# Nanobody variants against a DPANN uL30-like protein

One helical glutamate stood out on the target, with side chains from all three of the starting nanobody's binding loops (CDRs) gathered around it. The target was a large ribosomal subunit protein uL30-like ferredoxin-like fold domain-containing protein from the DPANN group. All structures and binding effects here were inferred by computation, not observed.

Target sequence: MEKVAVVLIRSRIGTDIRIKDALDRLSLRKKMVCSVFDKSPSLMGMLERVKDYATYGEISDETFKLLSEKRKDRKAGSGSKSSVFFLAPPKGGFERKGIKVPFSNGGVLGYRKEKMNDLILKMI

Starting nanobody: QVQLQESGGGLVQAGGSLRLSCTTSGFTDDYYLLSWFRQAPGEEREFVGAILSSGTTTYYADSVKGRFTISRDNAKNTFYLQMNSLKTEDTAVYYCAAKSISYPGRRNPSVYRYWGQGTQVTVSS

Numbering runs sequentially along each chain, with no antibody scheme. The glutamate, Glu62, lay among the target's acidic Asp61, Glu69 and Asp118 and its hydrophobic Leu66 and Leu121. Every replacement was made in the binder, on the running best, and judged against that design.

## Trial 1: S102H

S102H within CDR3 was predicted to have a neutral influence on binding. Histidine kept serine's hydrogen bond to target Asp118 and added packing against Asp118 and Leu121, while binder Arg106 stopped packing against target Glu62. The gains and losses may have cancelled. The starting design remained the running best.

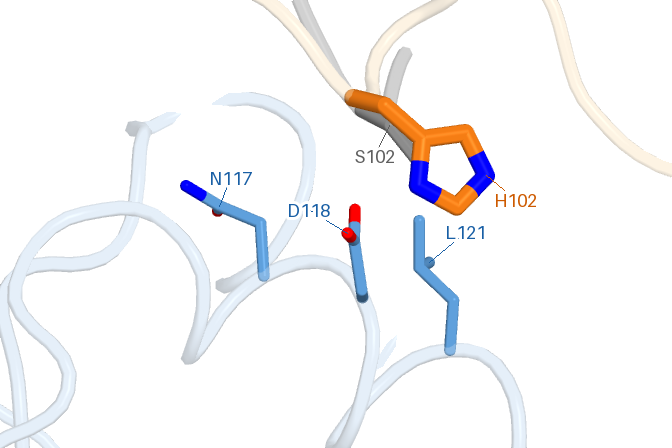
S102H, with the old side chain gray, the new one orange, and target Asn117, Asp118 and Leu121 blue. Each close-up shows one of several predicted models, with close polar atoms joined by dashes; a bond that most other predictions lack is treated as absent in the text.

## Trial 2: L52W and S102N

L52W in CDR2, together with S102N, severely impaired predicted binding. Leu52 had rested against target Glu62 and Leu66, and Ser102 had hydrogen-bonded to Asp118, but the variant could not be placed reliably. Tryptophan may have been too bulky for the leucine's space, though neither replacement was tested alone. Both were dropped.

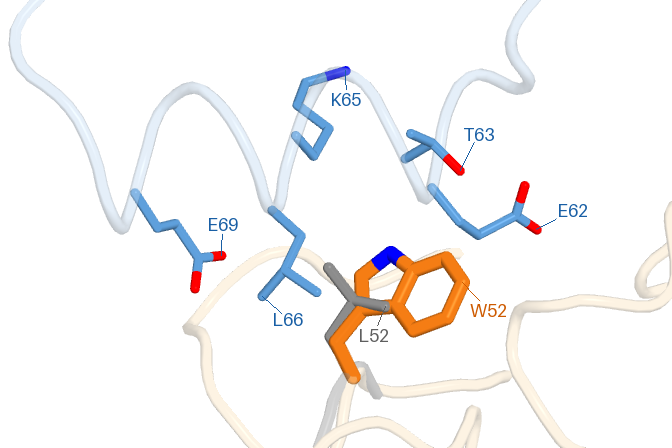
L52W, laid onto the earlier design's pose, near target Glu62, Lys65, Leu66 and Glu69.

## Trial 3: D30F and Y31W

With D30F and Y31W in CDR1, affinity was expected to stay put. Phe30 gave up aspartate's salt bridge to target Lys91 and found no lasting partner. Trp31 lay against target Leu66 and Lys70 as tyrosine had, exchanging Ile124 for Leu121. The extra aromatic surface apparently bought nothing overall, and the pair was not kept.

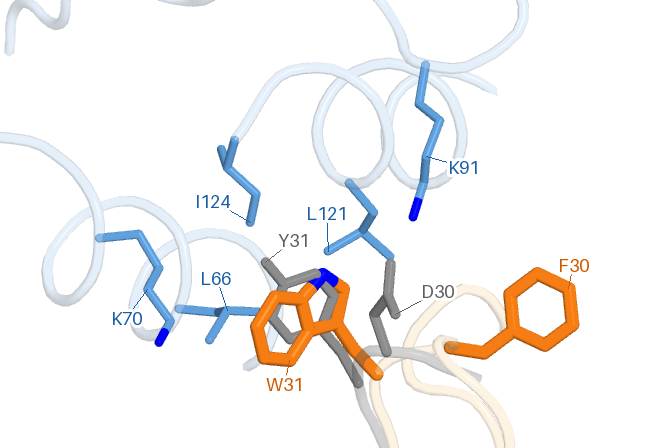
Y31W and D30F with target Leu66, Lys70, Lys91, Leu121 and Ile124.

## Trial 4: R106F

R106F within CDR3 was predicted to disfavor binding and was discarded. Phenylalanine still leaned on target Glu62 but could not reproduce arginine's salt bridge, and binder Leu52 lost its contact with that glutamate. A carboxylate is costly to cover without a polar partner, which may explain the decline.

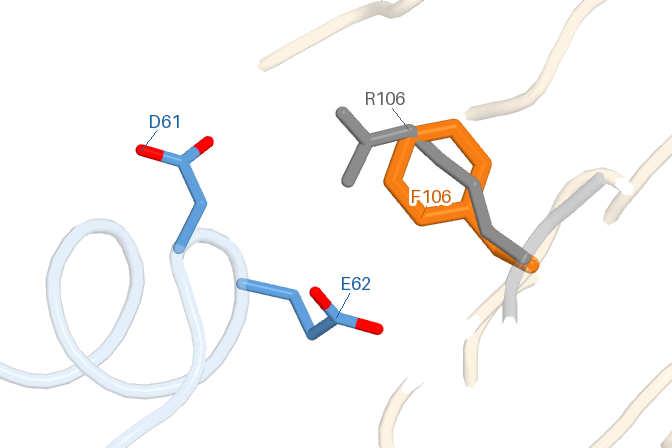
R106F beside target Asp61 and Glu62.

## Trial 5: S54D and R106N

S54D in CDR2, combined with R106N, impaired modelled binding. Ser54 had hydrogen-bonded to target Glu69, whereas aspartate brought a negative charge close to it. Asn106 offered Glu62 a hydrogen bond in place of arginine's packing and salt bridge.

Binder Tyr59 moved its hydrogen bond from target Asp61 to Glu62, and binder Ile101 left Leu66, although CDR3 gained backbone hydrogen bonds to target Ser60 and Asn117. Repulsion at Glu69 was a plausible cause, but it was not isolated. Neither replacement was kept.

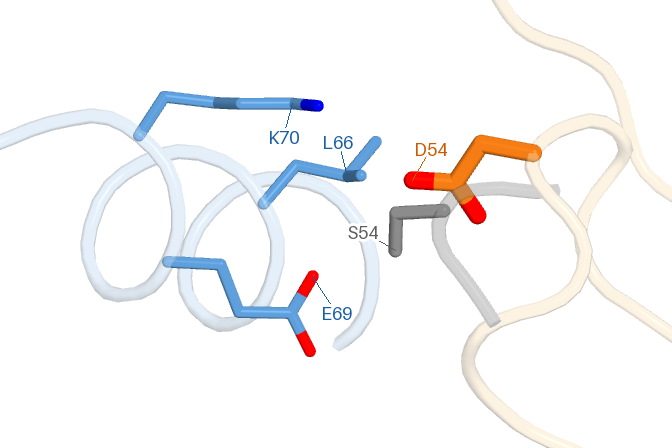
S54D near target Leu66, Glu69 and Lys70.

## Trial 6: Y31N

With Y31N in CDR1, affinity was predicted to increase, and this variant became the running best. Tyrosine had covered target Leu66, Lys70 and Ile124, while the smaller asparagine touched Leu121. Binder Asp30 lost its salt bridge to Lys91, but Ile101 gained a backbone hydrogen bond to target Ser60, and Arg106 a salt bridge to target Asp61. Removing the ring perhaps let CDR3 settle more snugly.

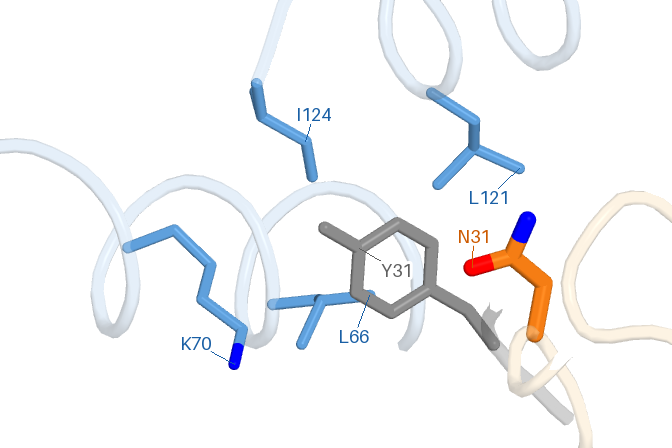
Y31N with target Leu66, Lys70, Leu121 and Ile124.

## Trial 7: T57Q

T57Q within CDR2 strongly disfavored computed binding and was rejected. Threonine had held target Glu69 through both its side chain and its backbone, while resting on Lys65. Glutamine kept only the Lys65 contact. Binder Ser54 picked up a hydrogen bond to Glu69, but Leu52 came away from target Lys65 and Leu66, and Asn31 from Leu121. Threonine's short reach probably helped hold the whole loop against the helix.

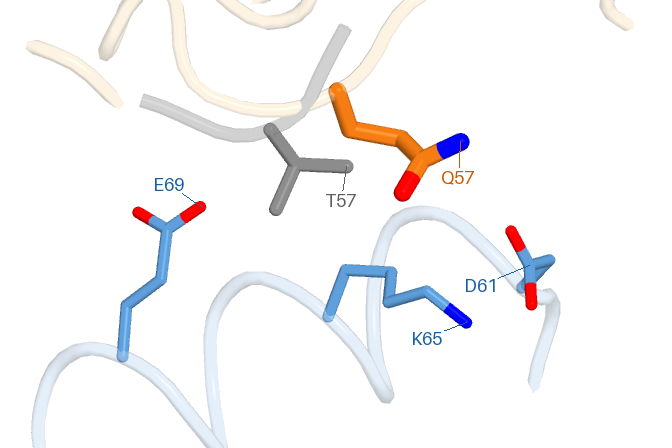
T57Q near target Asp61, Lys65 and Glu69.

## Trial 8: G55H, T56H and Y59Q

G55H, T56H and Y59Q, all in CDR2, were predicted to impair binding greatly. Gly55 had grazed target Leu66 and Glu69, Thr56 had hydrogen-bonded to Glu69, and Tyr59 had engaged Asp61 and Glu62. No dependable arrangement emerged for the variant, so there were no new contacts to read. The histidines may have crowded the loop, but the blame could not be divided. None went forward.

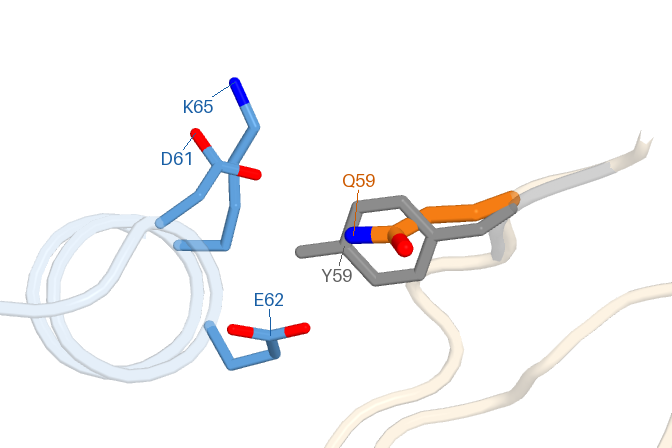
Y59Q, laid onto the earlier design's pose, with target Asp61, Glu62 and Lys65.

## Trial 9: S54G, S102R and R106Q

With S54G, S102R and R106Q, modelled affinity rose, and all three entered the running best. Gly54 preserved serine's backbone hydrogen bond to target Lys70. Arg102 turned the hydrogen bond with target Asp118 into a salt bridge, lay along Asn117 and Leu121, and made a backbone hydrogen bond to Asn117. Gln106 traded the salt bridges with target Asp61 and Glu62 for a hydrogen bond to Glu62.

Arginine's long stem and charged tip looked well suited to Leu121 and Asp118, but glycine's backbone freedom could also have helped. No single replacement could take the credit.

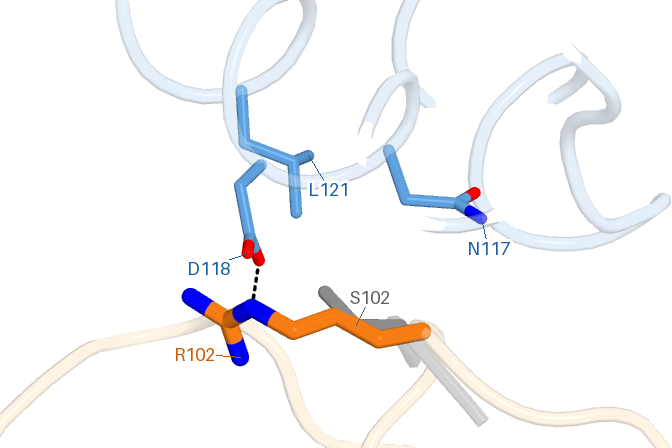
S102R beside target Asn117, Asp118 and Leu121.

## Trial 10: Q106R

Q106R within CDR3 had a neutral influence on predicted binding, so glutamine stayed. Arginine restored the salt bridges to target Asp61 and Glu62, yet glutamine's hydrogen bond to Glu62 served about as well. Taken with R106F, this suggested that a polar partner mattered more here than a full charge.

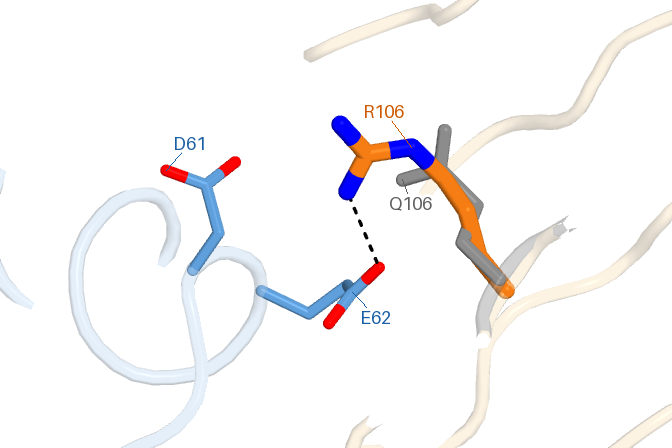
Q106R beside target Asp61 and Glu62.

## Trial 11: D29N, R102S and Q106R

D29N, R102S and Q106R together made no real difference to computed binding and were not kept. Position 29 in CDR1 had no stable partner either way. Ser102 lost the Leu121 contact and the salt bridge but still hydrogen-bonded to target Asn117 and Asp118, while Arg106 again paired with Asp61 and Glu62. In this combination at least, Arg102 appeared dispensable.

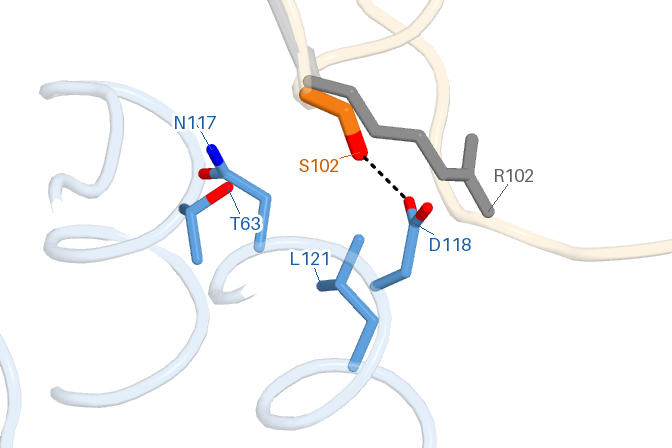
R102S with target Thr63, Asn117, Asp118 and Leu121.

## Trial 12: K99N

With K99N in CDR3, affinity was expected to fall sharply, so lysine stayed. Lys99 had only brushed target Glu62, yet the variant had no trustworthy placement on the target. The contacts did not explain so large an effect. Lysine may have offset the site's negative charge or supported the loop's shape.

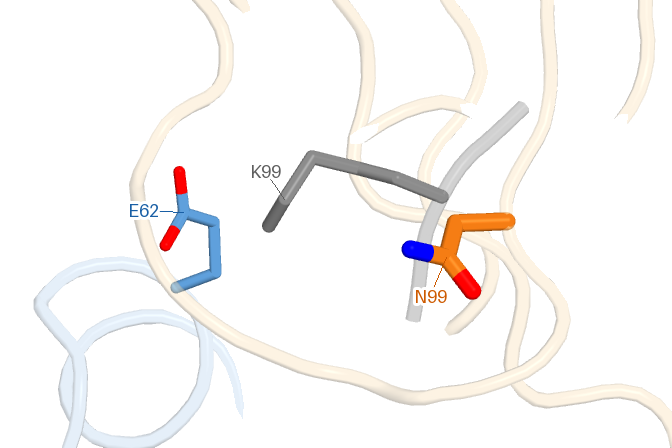
K99N, laid onto the earlier design's pose, near target Glu62.

## Trial 13: P104S and Q106R

P104S and Q106R within CDR3 were predicted to favor binding, and both joined the running best. Proline had made no persistent contact, and serine just reached target Ser60. Arg106 replaced glutamine's hydrogen bond with salt bridges to target Asp61 and Glu62, and binder Lys99 now formed its own with Glu62.

Because Q106R alone had been neutral on the same design, the gain pointed to P104S, by itself or in concert with arginine. Removing proline's constraint perhaps let the loop aim its charges better.

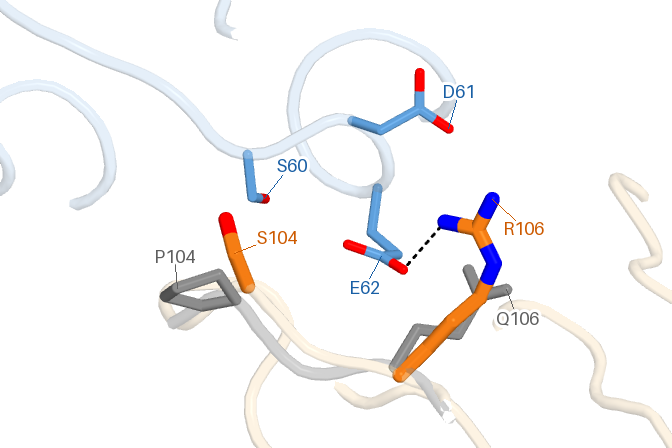
Q106R and P104S with target Ser60, Asp61 and Glu62.

## Trial 14: Y59Q

Y59Q in CDR2 badly impaired predicted binding and was dropped. Tyrosine had hydrogen-bonded to target Asp61 with its ring against Glu62, whereas glutamine rested on Lys65. Binder Leu33 and Leu52 lost Glu62 too, and Thr57 lost Lys65. A new hydrogen bond from binder Ser104 to the Asp61 backbone did not compensate. The rigid ring likely organized the surrounding packing.

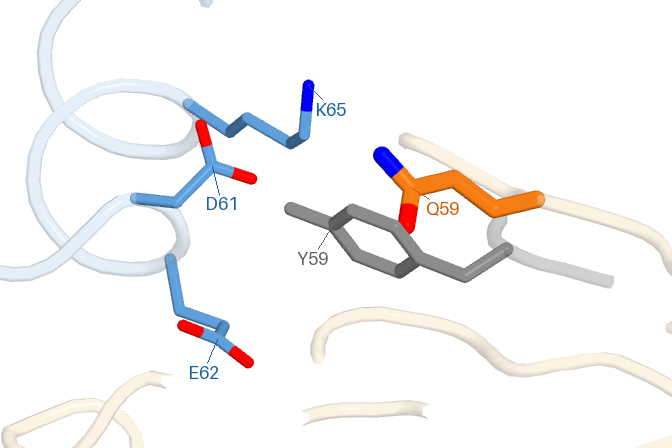
Y59Q near target Asp61, Glu62 and Lys65.

## Trial 15: N31L, S53A and R102A

With N31L, S53A and R102A, one in each CDR, computed affinity decreased steeply, and the set was rejected. Leu31 lost asparagine's contact with target Leu121, and Ala102 lost arginine's hold on Asn117, Asp118 and Leu121. Position 53 had no regular contact before or after. The binder shifted, breaking the salt bridges from Lys99 to target Glu62 and from Arg106 to Asp61. Losing the grip around Leu121 may have unseated it, though no replacement was isolated.

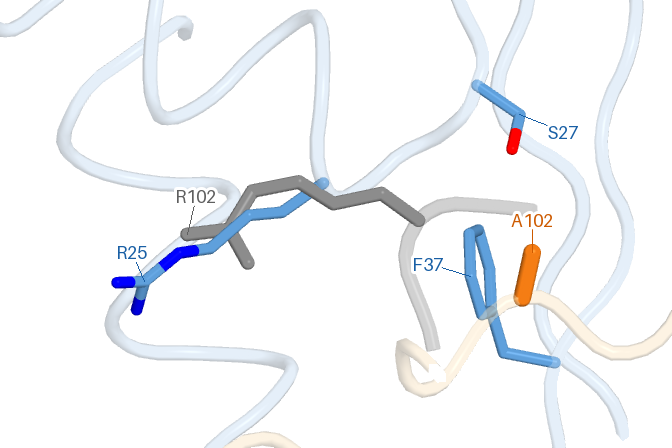
R102A, with the old binder laid onto the new pose, alongside target Arg25, Ser27 and Phe37.

## The overall best design

The trial 13 variant ranked highest, far above the start in predicted binding, and its interface was modelled with confidence. It carried Y31N, S54G, S102R and P104S, with position 106 back at arginine.

Final sequence: QVQLQESGGGLVQAGGSLRLSCTTSGFTDDNYLLSWFRQAPGEEREFVGAILSGGTTTYYADSVKGRFTISRDNAKNTFYLQMNSLKTEDTAVYYCAAKSIRYSGRRNPSVYRYWGQGTQVTVSS

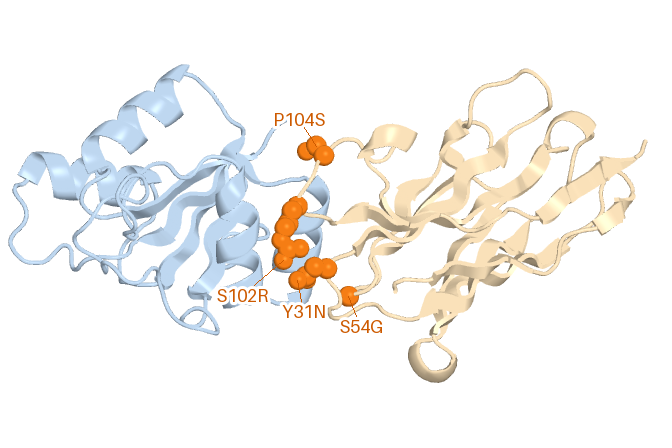
The whole final complex, with the target pale blue, the binder pale orange and side chains that differ from the start as orange spheres.

## What this target wants from a binder

The predictions favored surrounding target Asp61 and Glu62 with both packing and polar partners. On the binder, that meant tyrosine at 59, lysine at 99, and arginine or glutamine at 106. Binder Leu33, Leu52 and Ile101 supplied aliphatic packing, though none was tested alone. Target Glu69 was best served by short hydroxyl side chains, with clearer evidence for Thr57 than for Thr56. Near target Asp118, position 102 accepted serine, histidine or arginine, all hydrogen-bond donors. The predictions also preferred asparagine over tyrosine at 31 and, alongside Arg106, serine over proline at 104.

They disfavored glutamine at 57 or 59, asparagine at 99 and phenylalanine at 106. Combined replacements argued more tentatively against extra bulk at 52, 55 and 56, a negative charge at 54, and removing the polar side chains at 31 and 102 together.